Substitutions in a minibinder against a bacterial DUF550 domain

The target, a bacterial DUF550 domain-containing protein: MPSSTTWPGITRRCRKHLTPYDIMQSLTELESERLEWSLQTFTEATAVSSLRKLEGEIKEVEELLTVPTDADPFDWIAALSEEYADCLMCLFDSAGRAGISVELITAAFAAKMTKNKARKWAKNPDNSYSHVK

The starting binder, a minibinder of 79 residues: MSRLARLWNRFTRRFRRMLRPRRRRGLPKGPLRRVTSTVEVGGETFTFSAEMDAEDAAFLALLLRQVTRYLEMVDRADQ

Computed backbone of the complex, before any changes:
């Protein structure tokens, strides 16, 4: 793992250049580029095979969140961020191969946020929450 | 020195080092203020204090949420 002291200085950009708004726009552009590359490179991959890969990445995230090591906290944060990025890439790859663009996902995300905020929620025994009719 | 204290010290040492190189590169800076942060884990109290601008303070606050979670995870495993 590269030293996390290069985070977020990987590009040597001023921190003011990397606002949350800029990051969101960059993600959209990055995903368009990633999908084009993925389609040309992994010609046998499918929307479902990307989901199978995502299952593995979810396990990696869970292990980092639950299994302690003597890792430097900076290295742990960097590793966790990378595994979440892998999850995001797998999910977007699946969606892209199914014809669902980042724009459509973003619109659905916003609409779902509004709907979920209006719901009533109850905690499950595993600390997750489910809406109540 | 406890395991939590060793991990805390490694984090604060690296964060402090990160502050120095960024300032030396001539990036635009806001006013510097002394920021003191305290977290409690496993019955221990950990404190970090350094001068930094508002952007670095916000970044520290973000990192501290994750460092606290990590230390809590380590503490639970040691019990």
């Amino acid at each position: 793992m590269p030293s996390s002291t290069t985070w977020p200085g990987i590009t040597r950009r001023c921190r003011k250049h990397l606002t949350p708004y800029d990051i969101m726009q960059s993600l959209t552009e990055l995903e368009s580029e990633r999908l084009e590359w993925s389609l040309q490179t992994f010609t046998e991959a499918t929307a479902v095979s990307s989901l199978r890969k995502l299952e593995g990445e979810i396990k990696e995230v869970e292990e980092l969140l639950t299994v302690p090591t003597d890792a430097d906290p900076f290295d742990w944060i960097a590793a966790l961020s990378e595994e979440y990025a892998d999850c995001l890439m797998c999910l977007f790859d699946s969606a892209g191969r199914a014809g669902i663009s980042v724009e459509l996902i973003t619109a659905a995300f916003a609409a779902k946020m509004t709907k979920n905020k209006a719901r009533k929620w109850a905690k499950n025994p595993d600390n997750s929450y489910s809406h109540v009719k | 020195m406890s395991r939590l204290a060793r991990l805390w010290n490694r984090f604060t040492r690296r964060f402090r080092r990160m502050l120095r190189p960024r300032r030396r590169r001539g990036l635009p800076k806001g006013p510097l203020r002394r920021v003191t942060s305290t977290v409690e884990v496993g019955g221990e109290t950990f404190t970090f204090s350094a001068e930094m601008d508002a952007e670095d303070a916000a970044f520290l606050a973000l990192l501290l949420r994750q460092v606290t979670r990590y230390l809590e995870m380590v503490d639970r495993a040691d019990q």

The site centers on target residues L65 to I77, where a loop running from V67 to D72 joins two helices. It offers nonpolar surfaces at target P68, P73, F74, W76 and I77, and negative charges at target D70, D72 and D75. The binder meets it with two helices. The first places arginines near the aspartates and sets L7, F11 and F15 against target P73 and F74. The second lays L63, Q66, V67, Y70, M73, V74 and A77 along the site, while its F59 reaches target W7 and P8.

All structures and outcomes here come from computation rather than measurement, and real binding may differ. Each mutant is compared with the baseline, the best design so far, beginning with the starting binder. Residues belong to the binder unless labeled as the target's.

In the F15W/Y70K mutant, the interaction with the target is predicted to be weakened, and no reliable pose emerges. In the baseline, F15 rests on target F74. Y70 lies against target P73 and W76 and hydrogen bonds to target T69 and A71. A flexible, charged lysine is probably a poor stand-in for that ring and hydroxyl, though the bulkier W15 may also contribute.

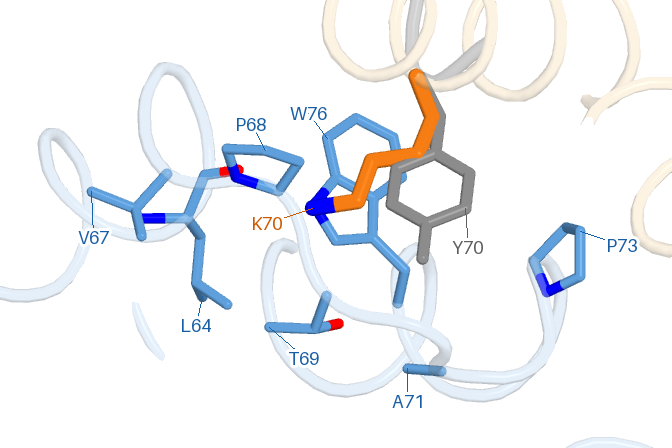
Y70K near target T69, A71, P73 and W76, with the old side chain in gray, the new one in orange and target residues in blue. Dashes in these pictures mark polar contacts in a single prediction; the text goes by what most predictions agree on, which may be fewer bonds.

Next to the baseline, the R22G/D56S/M73S mutant is predicted to bind worse, with no dependable placement on the target. Only M73 has steady contacts to lose, spanning target L65 to P68. Serine is short and polar, so it would leave that stretch uncovered. Glycine at 22 could also loosen the first helix.

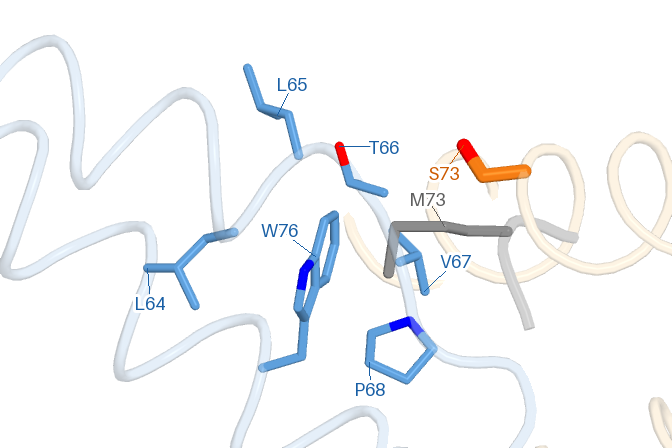
M73S beside target L65, T66, V67 and P68.

Binding after F11V/M18P/E55D is expected to be worse than that of the baseline, and the pose becomes uncertain. F11 covers target P73 and F74, whereas M18 only grazes target W7 and E55 has no lasting contact. Valine has much less reach than phenylalanine, and proline can break a helix, so either could be responsible.

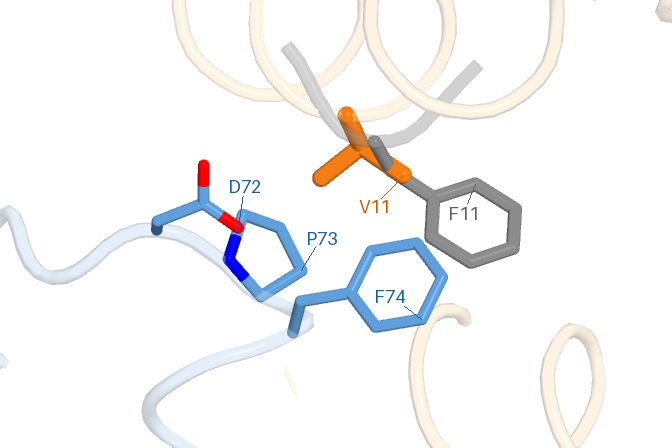
F11V facing target D72, P73 and F74.

In the M18L/A77W mutant, the predicted interaction is preserved at about the same level. L18 trades a glancing contact with target W7 for packing against target F74. W77 keeps the alanine's contact with target P68 and adds target V67. The extra contacts bring no clear gain, so neither substitution is kept.

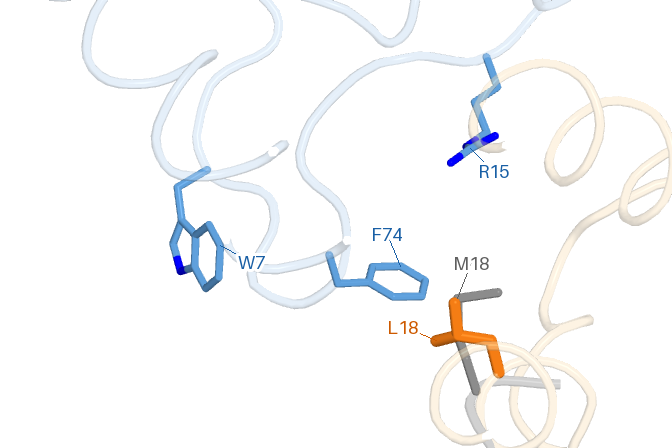
M18L with target W7, R15 and F74.

Next to the baseline, the M18L/P21Q/F59Y mutant is predicted to bind better. Where F59 sits on target W7 and P8, Y59 sits on target T19, P20 and Y21. L18 now meets target H17, and Q21, replacing a proline with no steady contact, brushes target K16 and H17. The unchanged R22 gains contacts with target H17 and T19, including a hydrogen bond to the backbone of the former. Engaging this second patch plausibly explains the gain, and tyrosine suits its partly polar surface. All three substitutions enter the baseline.

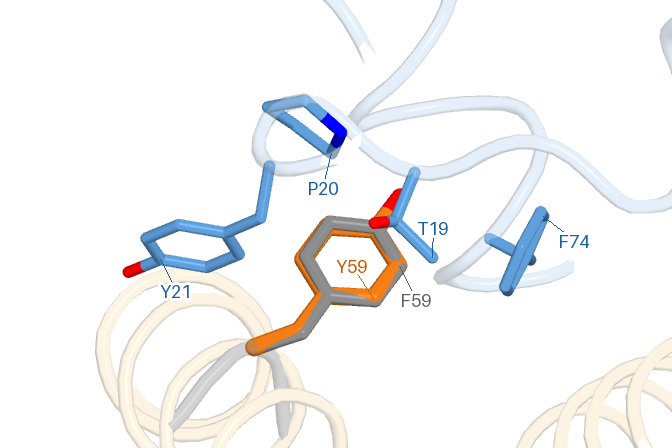
F59Y with target T19, P20, Y21 and F74.

Binding after R3Y/F11I/Y70L is predicted to be far worse than that of the baseline, and no convincing complex forms. R3 can no longer make its salt bridge to target D70, the F11 ring over target P73 and F74 is gone, and leucine cannot reproduce the hydrogen bonds of Y70 to the target loop. Being hydrophobic may not be enough at 11 and 70, but the three losses cannot be separated.

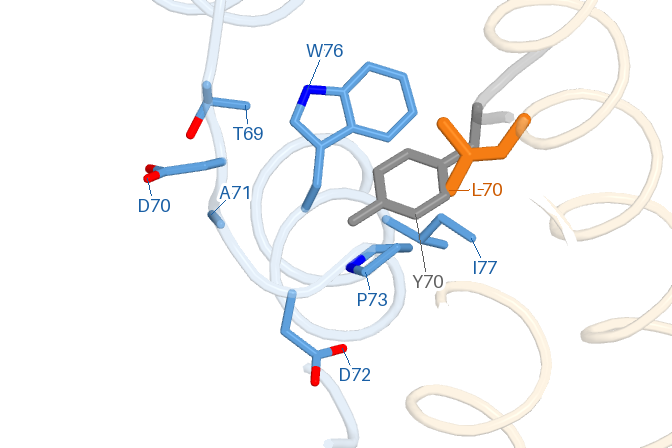
Y70L near target T69, A71, P73 and W76.

In the R6Q/L7K/R22G mutant, the modeled interaction is greatly weakened, leaving the binder without a settled position. R6 has no steady partner, but L7 lies against target D70 and P73, and lysine brings a charge to the nonpolar proline ring. R22 by now holds target H17 and T19 and pairs with target D22, none of which a glycine side chain can do.

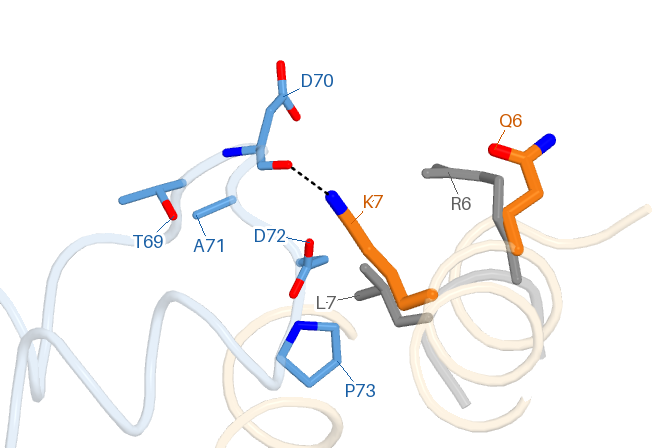
L7K and R6Q near target D70, D72 and P73.

Next to the baseline, the D56E/Y59M/L63K mutant is expected to bind far worse, and its pose is unreliable. D56 only skims target T19. The likelier costs are removing the Y59 ring from target T19, P20 and Y21, and placing a charge where L63 meets the hydrophobic target I77.

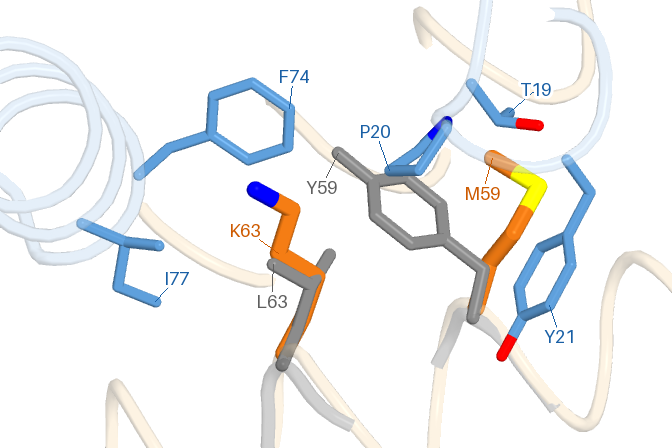
Y59M and L63K with target P20, Y21, F74 and I77.

Computed binding after F11M/R22F/A77L is far worse than that of the baseline, with no trustworthy pose. Methionine lacks the flat face that F11 presents to target P73 and F74, and phenylalanine cannot replace the salt bridge from R22 to target D22. A77 touches target P68, but since tryptophan is tolerated there in M18L/A77W, the size of leucine seems a less likely cause.

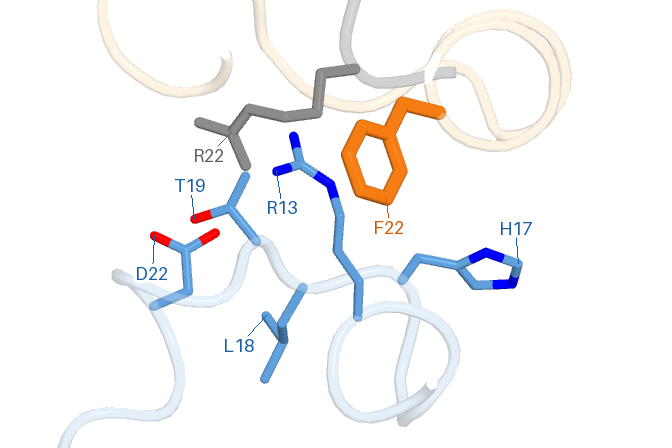
R22F near target H17, T19 and D22.

In the A58R/A77W mutant, the interaction is predicted to be weakened. A58 nestles against target Y21, while R58 finds no steady partner, and W77 reaches only target P68, as alanine does. The binder shifts: L18 and R22 lose target H17, R22 and D56 pick up target Y21, and L63 meets target F74. The rearrangement apparently costs more than it returns.

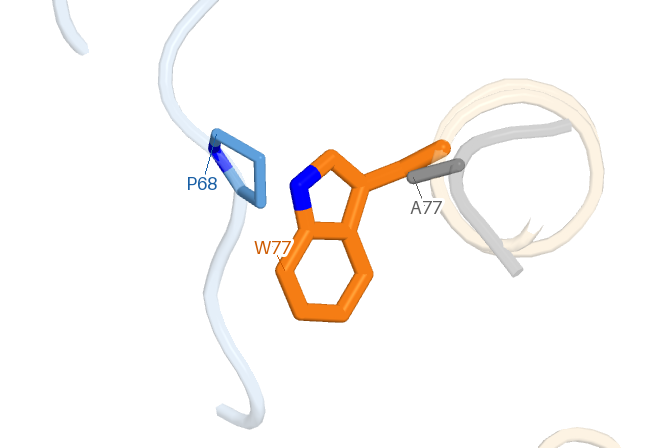
A77W next to target P68.

Next to the baseline, the L7F/F11T/R25Q mutant is predicted to bind far worse and cannot be placed with confidence. L7 and F11 share target P73, and enlarging one while making the other small and polar probably spoils their joint fit. The contact of R25 with target H17 is also at stake. Every replacement of F11 so far accompanies a lost pose, although never as a lone substitution.

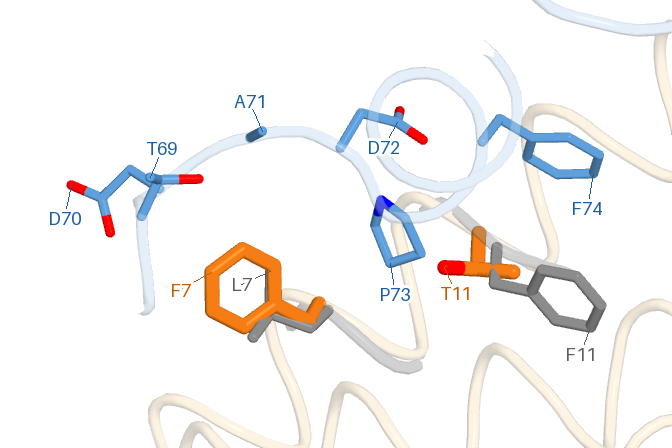
L7F and F11T around target D70, P73 and F74.

Binding after R14Y/E55K/A58L is expected to be far worse than that of the baseline, again without a credible pose. R14 forms salt bridges with target D72 and D75 and leans on target F74. Tyrosine could keep the packing but not the charge pairing. E55 and A58 both touch target Y21, where leucine may crowd the ring. E55K should relieve repulsion from the nearby target D22, but any such benefit is outweighed.

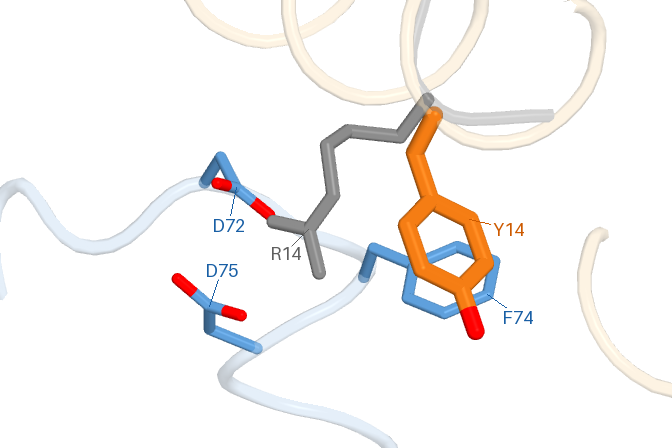
R14Y facing target D72, F74 and D75.

In the L19N/P28R/Q66P mutant, the predicted interaction is strengthened. Positions 19 and 28 have no steady target contact before or after, and P66 lies on target I77 just as Q66 does. Elsewhere, L62 gains target P20 and Y21, while R22 and L27 let go of target H17. Proline may adjust the second helix so that L62 fits better, but the contacts do not establish a cause. This mutant becomes the baseline.

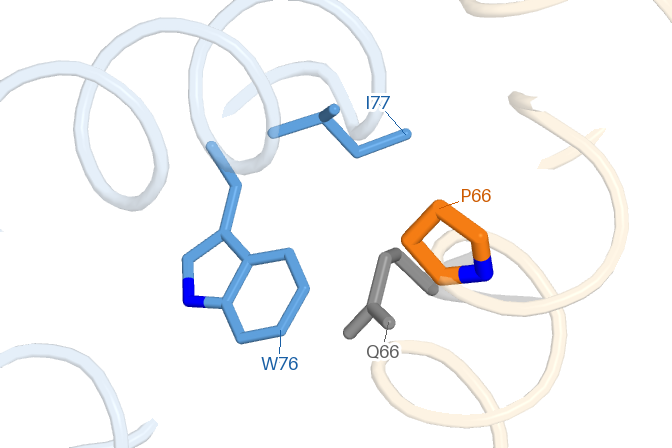
Q66P beside target W76 and I77.

Next to the baseline, the R10N/A58R/A77W mutant is predicted to bind better. W77 now spreads across target T66, V67, P68 and T69, where alanine reaches only the proline. N10 gives up the arginine's hydrogen bond to the backbone of target D70 and just brushes target D72 and P73, while R6 gains a salt bridge to target D70. R58 and L62 lose target Y21, R22 loses target D22, and Y70 swaps a backbone hydrogen bond to target T69 for packing.

The broad indole contact is a plausible source of the gain. Yet A58R/A77W fares worse on the previous baseline, so the pair's effect seems to depend on R10N, on the intervening substitutions, or on both. All three substitutions are carried forward.

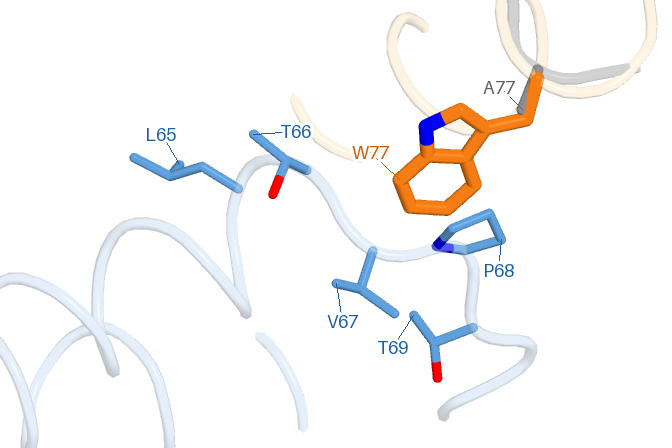
A77W with target T66, V67, P68 and T69.

Modeled binding after L7V/Y70F is worse than that of the baseline. V7 still touches target P73, and F70 still covers target T69, P73 and W76, but its contact and backbone hydrogen bond with target A71 are gone. R6 also loses target D70, and W77 loses target T69. This suggests that the tyrosine hydroxyl helps hold the target loop, though the smaller valine may share the blame.

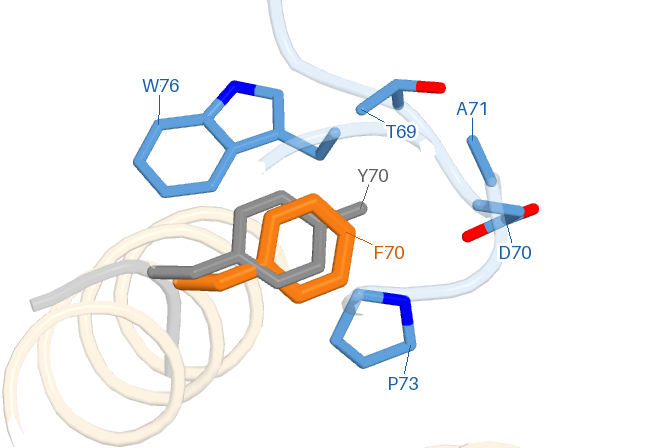
Y70F near target T69, A71, P73 and W76.

In the M73L/D75H mutant, the interaction is predicted to be strengthened. M73 in the baseline touches target L65 and W76, and L73 keeps only the tryptophan. Position 75 has no steady contact either way, and V67 regains target P73. The contacts explain little here, although the more compact leucine may let the helix seat better. Both substitutions join the baseline.

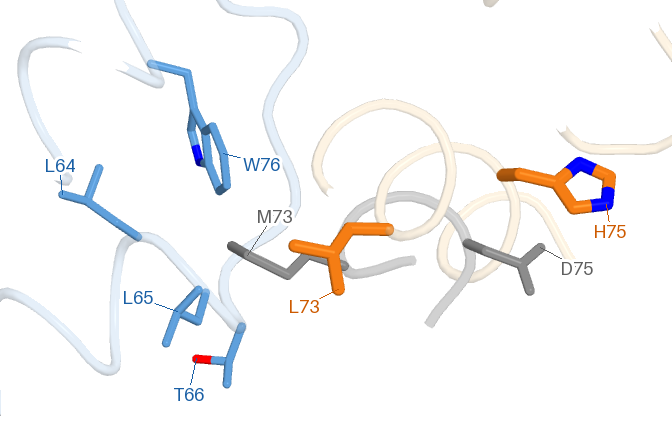
M73L and D75H with target L65, T66 and W76.

Next to the baseline, the L7M/D56Q mutant is expected to bind about equally well. M7 keeps target P73 and adds target D70, and L18 picks up target F74. Q56, however, lacks the hydrogen bond that D56 makes to target Y21. These gains and losses may cancel, and the baseline stays as it is.

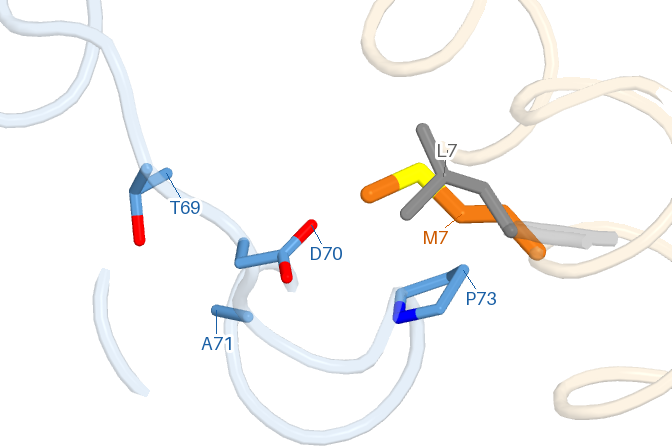
L7M near target D70, A71 and P73.

Binding after N10Q/P66Q/L73M is predicted to be far worse than that of the baseline. The local changes are modest: Q10 grazes target D72 and P73 as N10 does, Q66 stays on target I77, and M73 adds target L65 to its contact with target W76. R22 even recovers a hydrogen bond to target H17. But L62 loses target P20, V67 loses target P73, and Y70 packs less against target A71. Two substitutions restore starting residues, and the result suggests that P66, L73 or both help seat the second helix, with a role for Q10 not excluded.

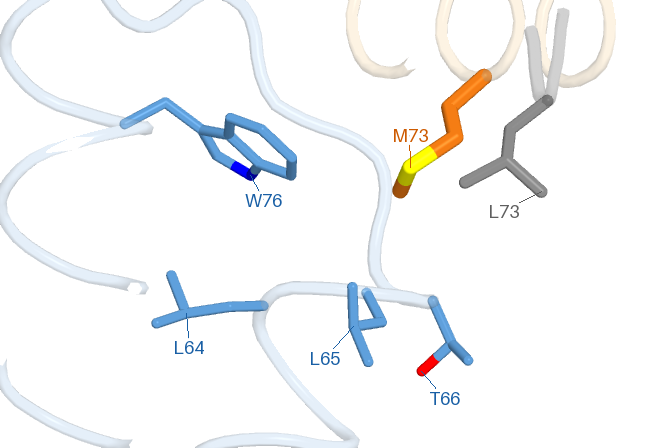
L73M beside target L65, T66 and W76.

The best design overall is therefore the M73L/D75H mutant, which is predicted to bind far better than the starting binder and has a confidently modeled interface. It carries R10N, M18L, L19N, P21Q, P28R, A58R, F59Y, Q66P, M73L, D75H and A77W.

Its sequence: MSRLARLWNNFTRRFRRLNRQRRRRGLRKGPLRRVTSTVEVGGETFTFSAEMDAEDARYLALLLRPVTRYLELVHRWDQ

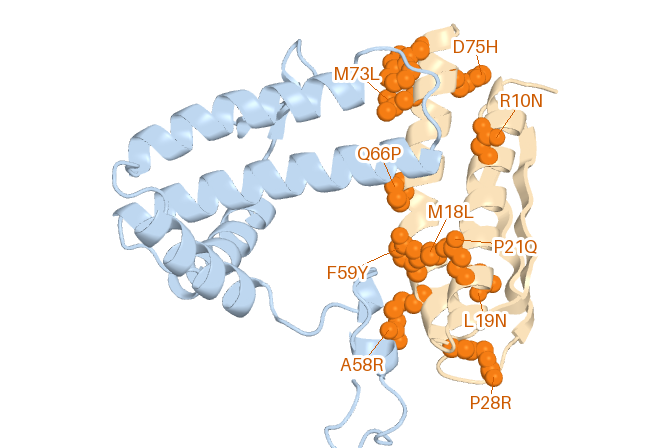
The whole final complex, with the target in pale blue, the binder in pale orange and side chains that differ from the start as orange spheres.

What the predictions favor for this target is a nonpolar core flanked by matching charges, bearing in mind that no substitution is tested alone. Target P73, F74 and I77 call for phenylalanine at 11, leucine or methionine at 7, and aliphatic side chains at 63 and 67. Tyrosine at 70 both packs and hydrogen bonds to the target loop. Arginines at 3, 6 and 14 answer target D70, D72 and D75. The second patch, around target H17, P20 and Y21, is held by Y59 with support from R22, R25, E55, D56 and L62. Proline at 66, leucine at 73 and tryptophan at 77 are favored in the final setting, though the tryptophan does not help in every background.

The predictions argue against removing the aromatic rings at 11, 59 and 70, placing lysine at 7, 63 or 70, shrinking 73 to serine, and giving up the arginines at 3, 14 and 22. They also caution against judging a substitution by its own contacts alone, since better and worse outcomes often come with changes elsewhere along the interface.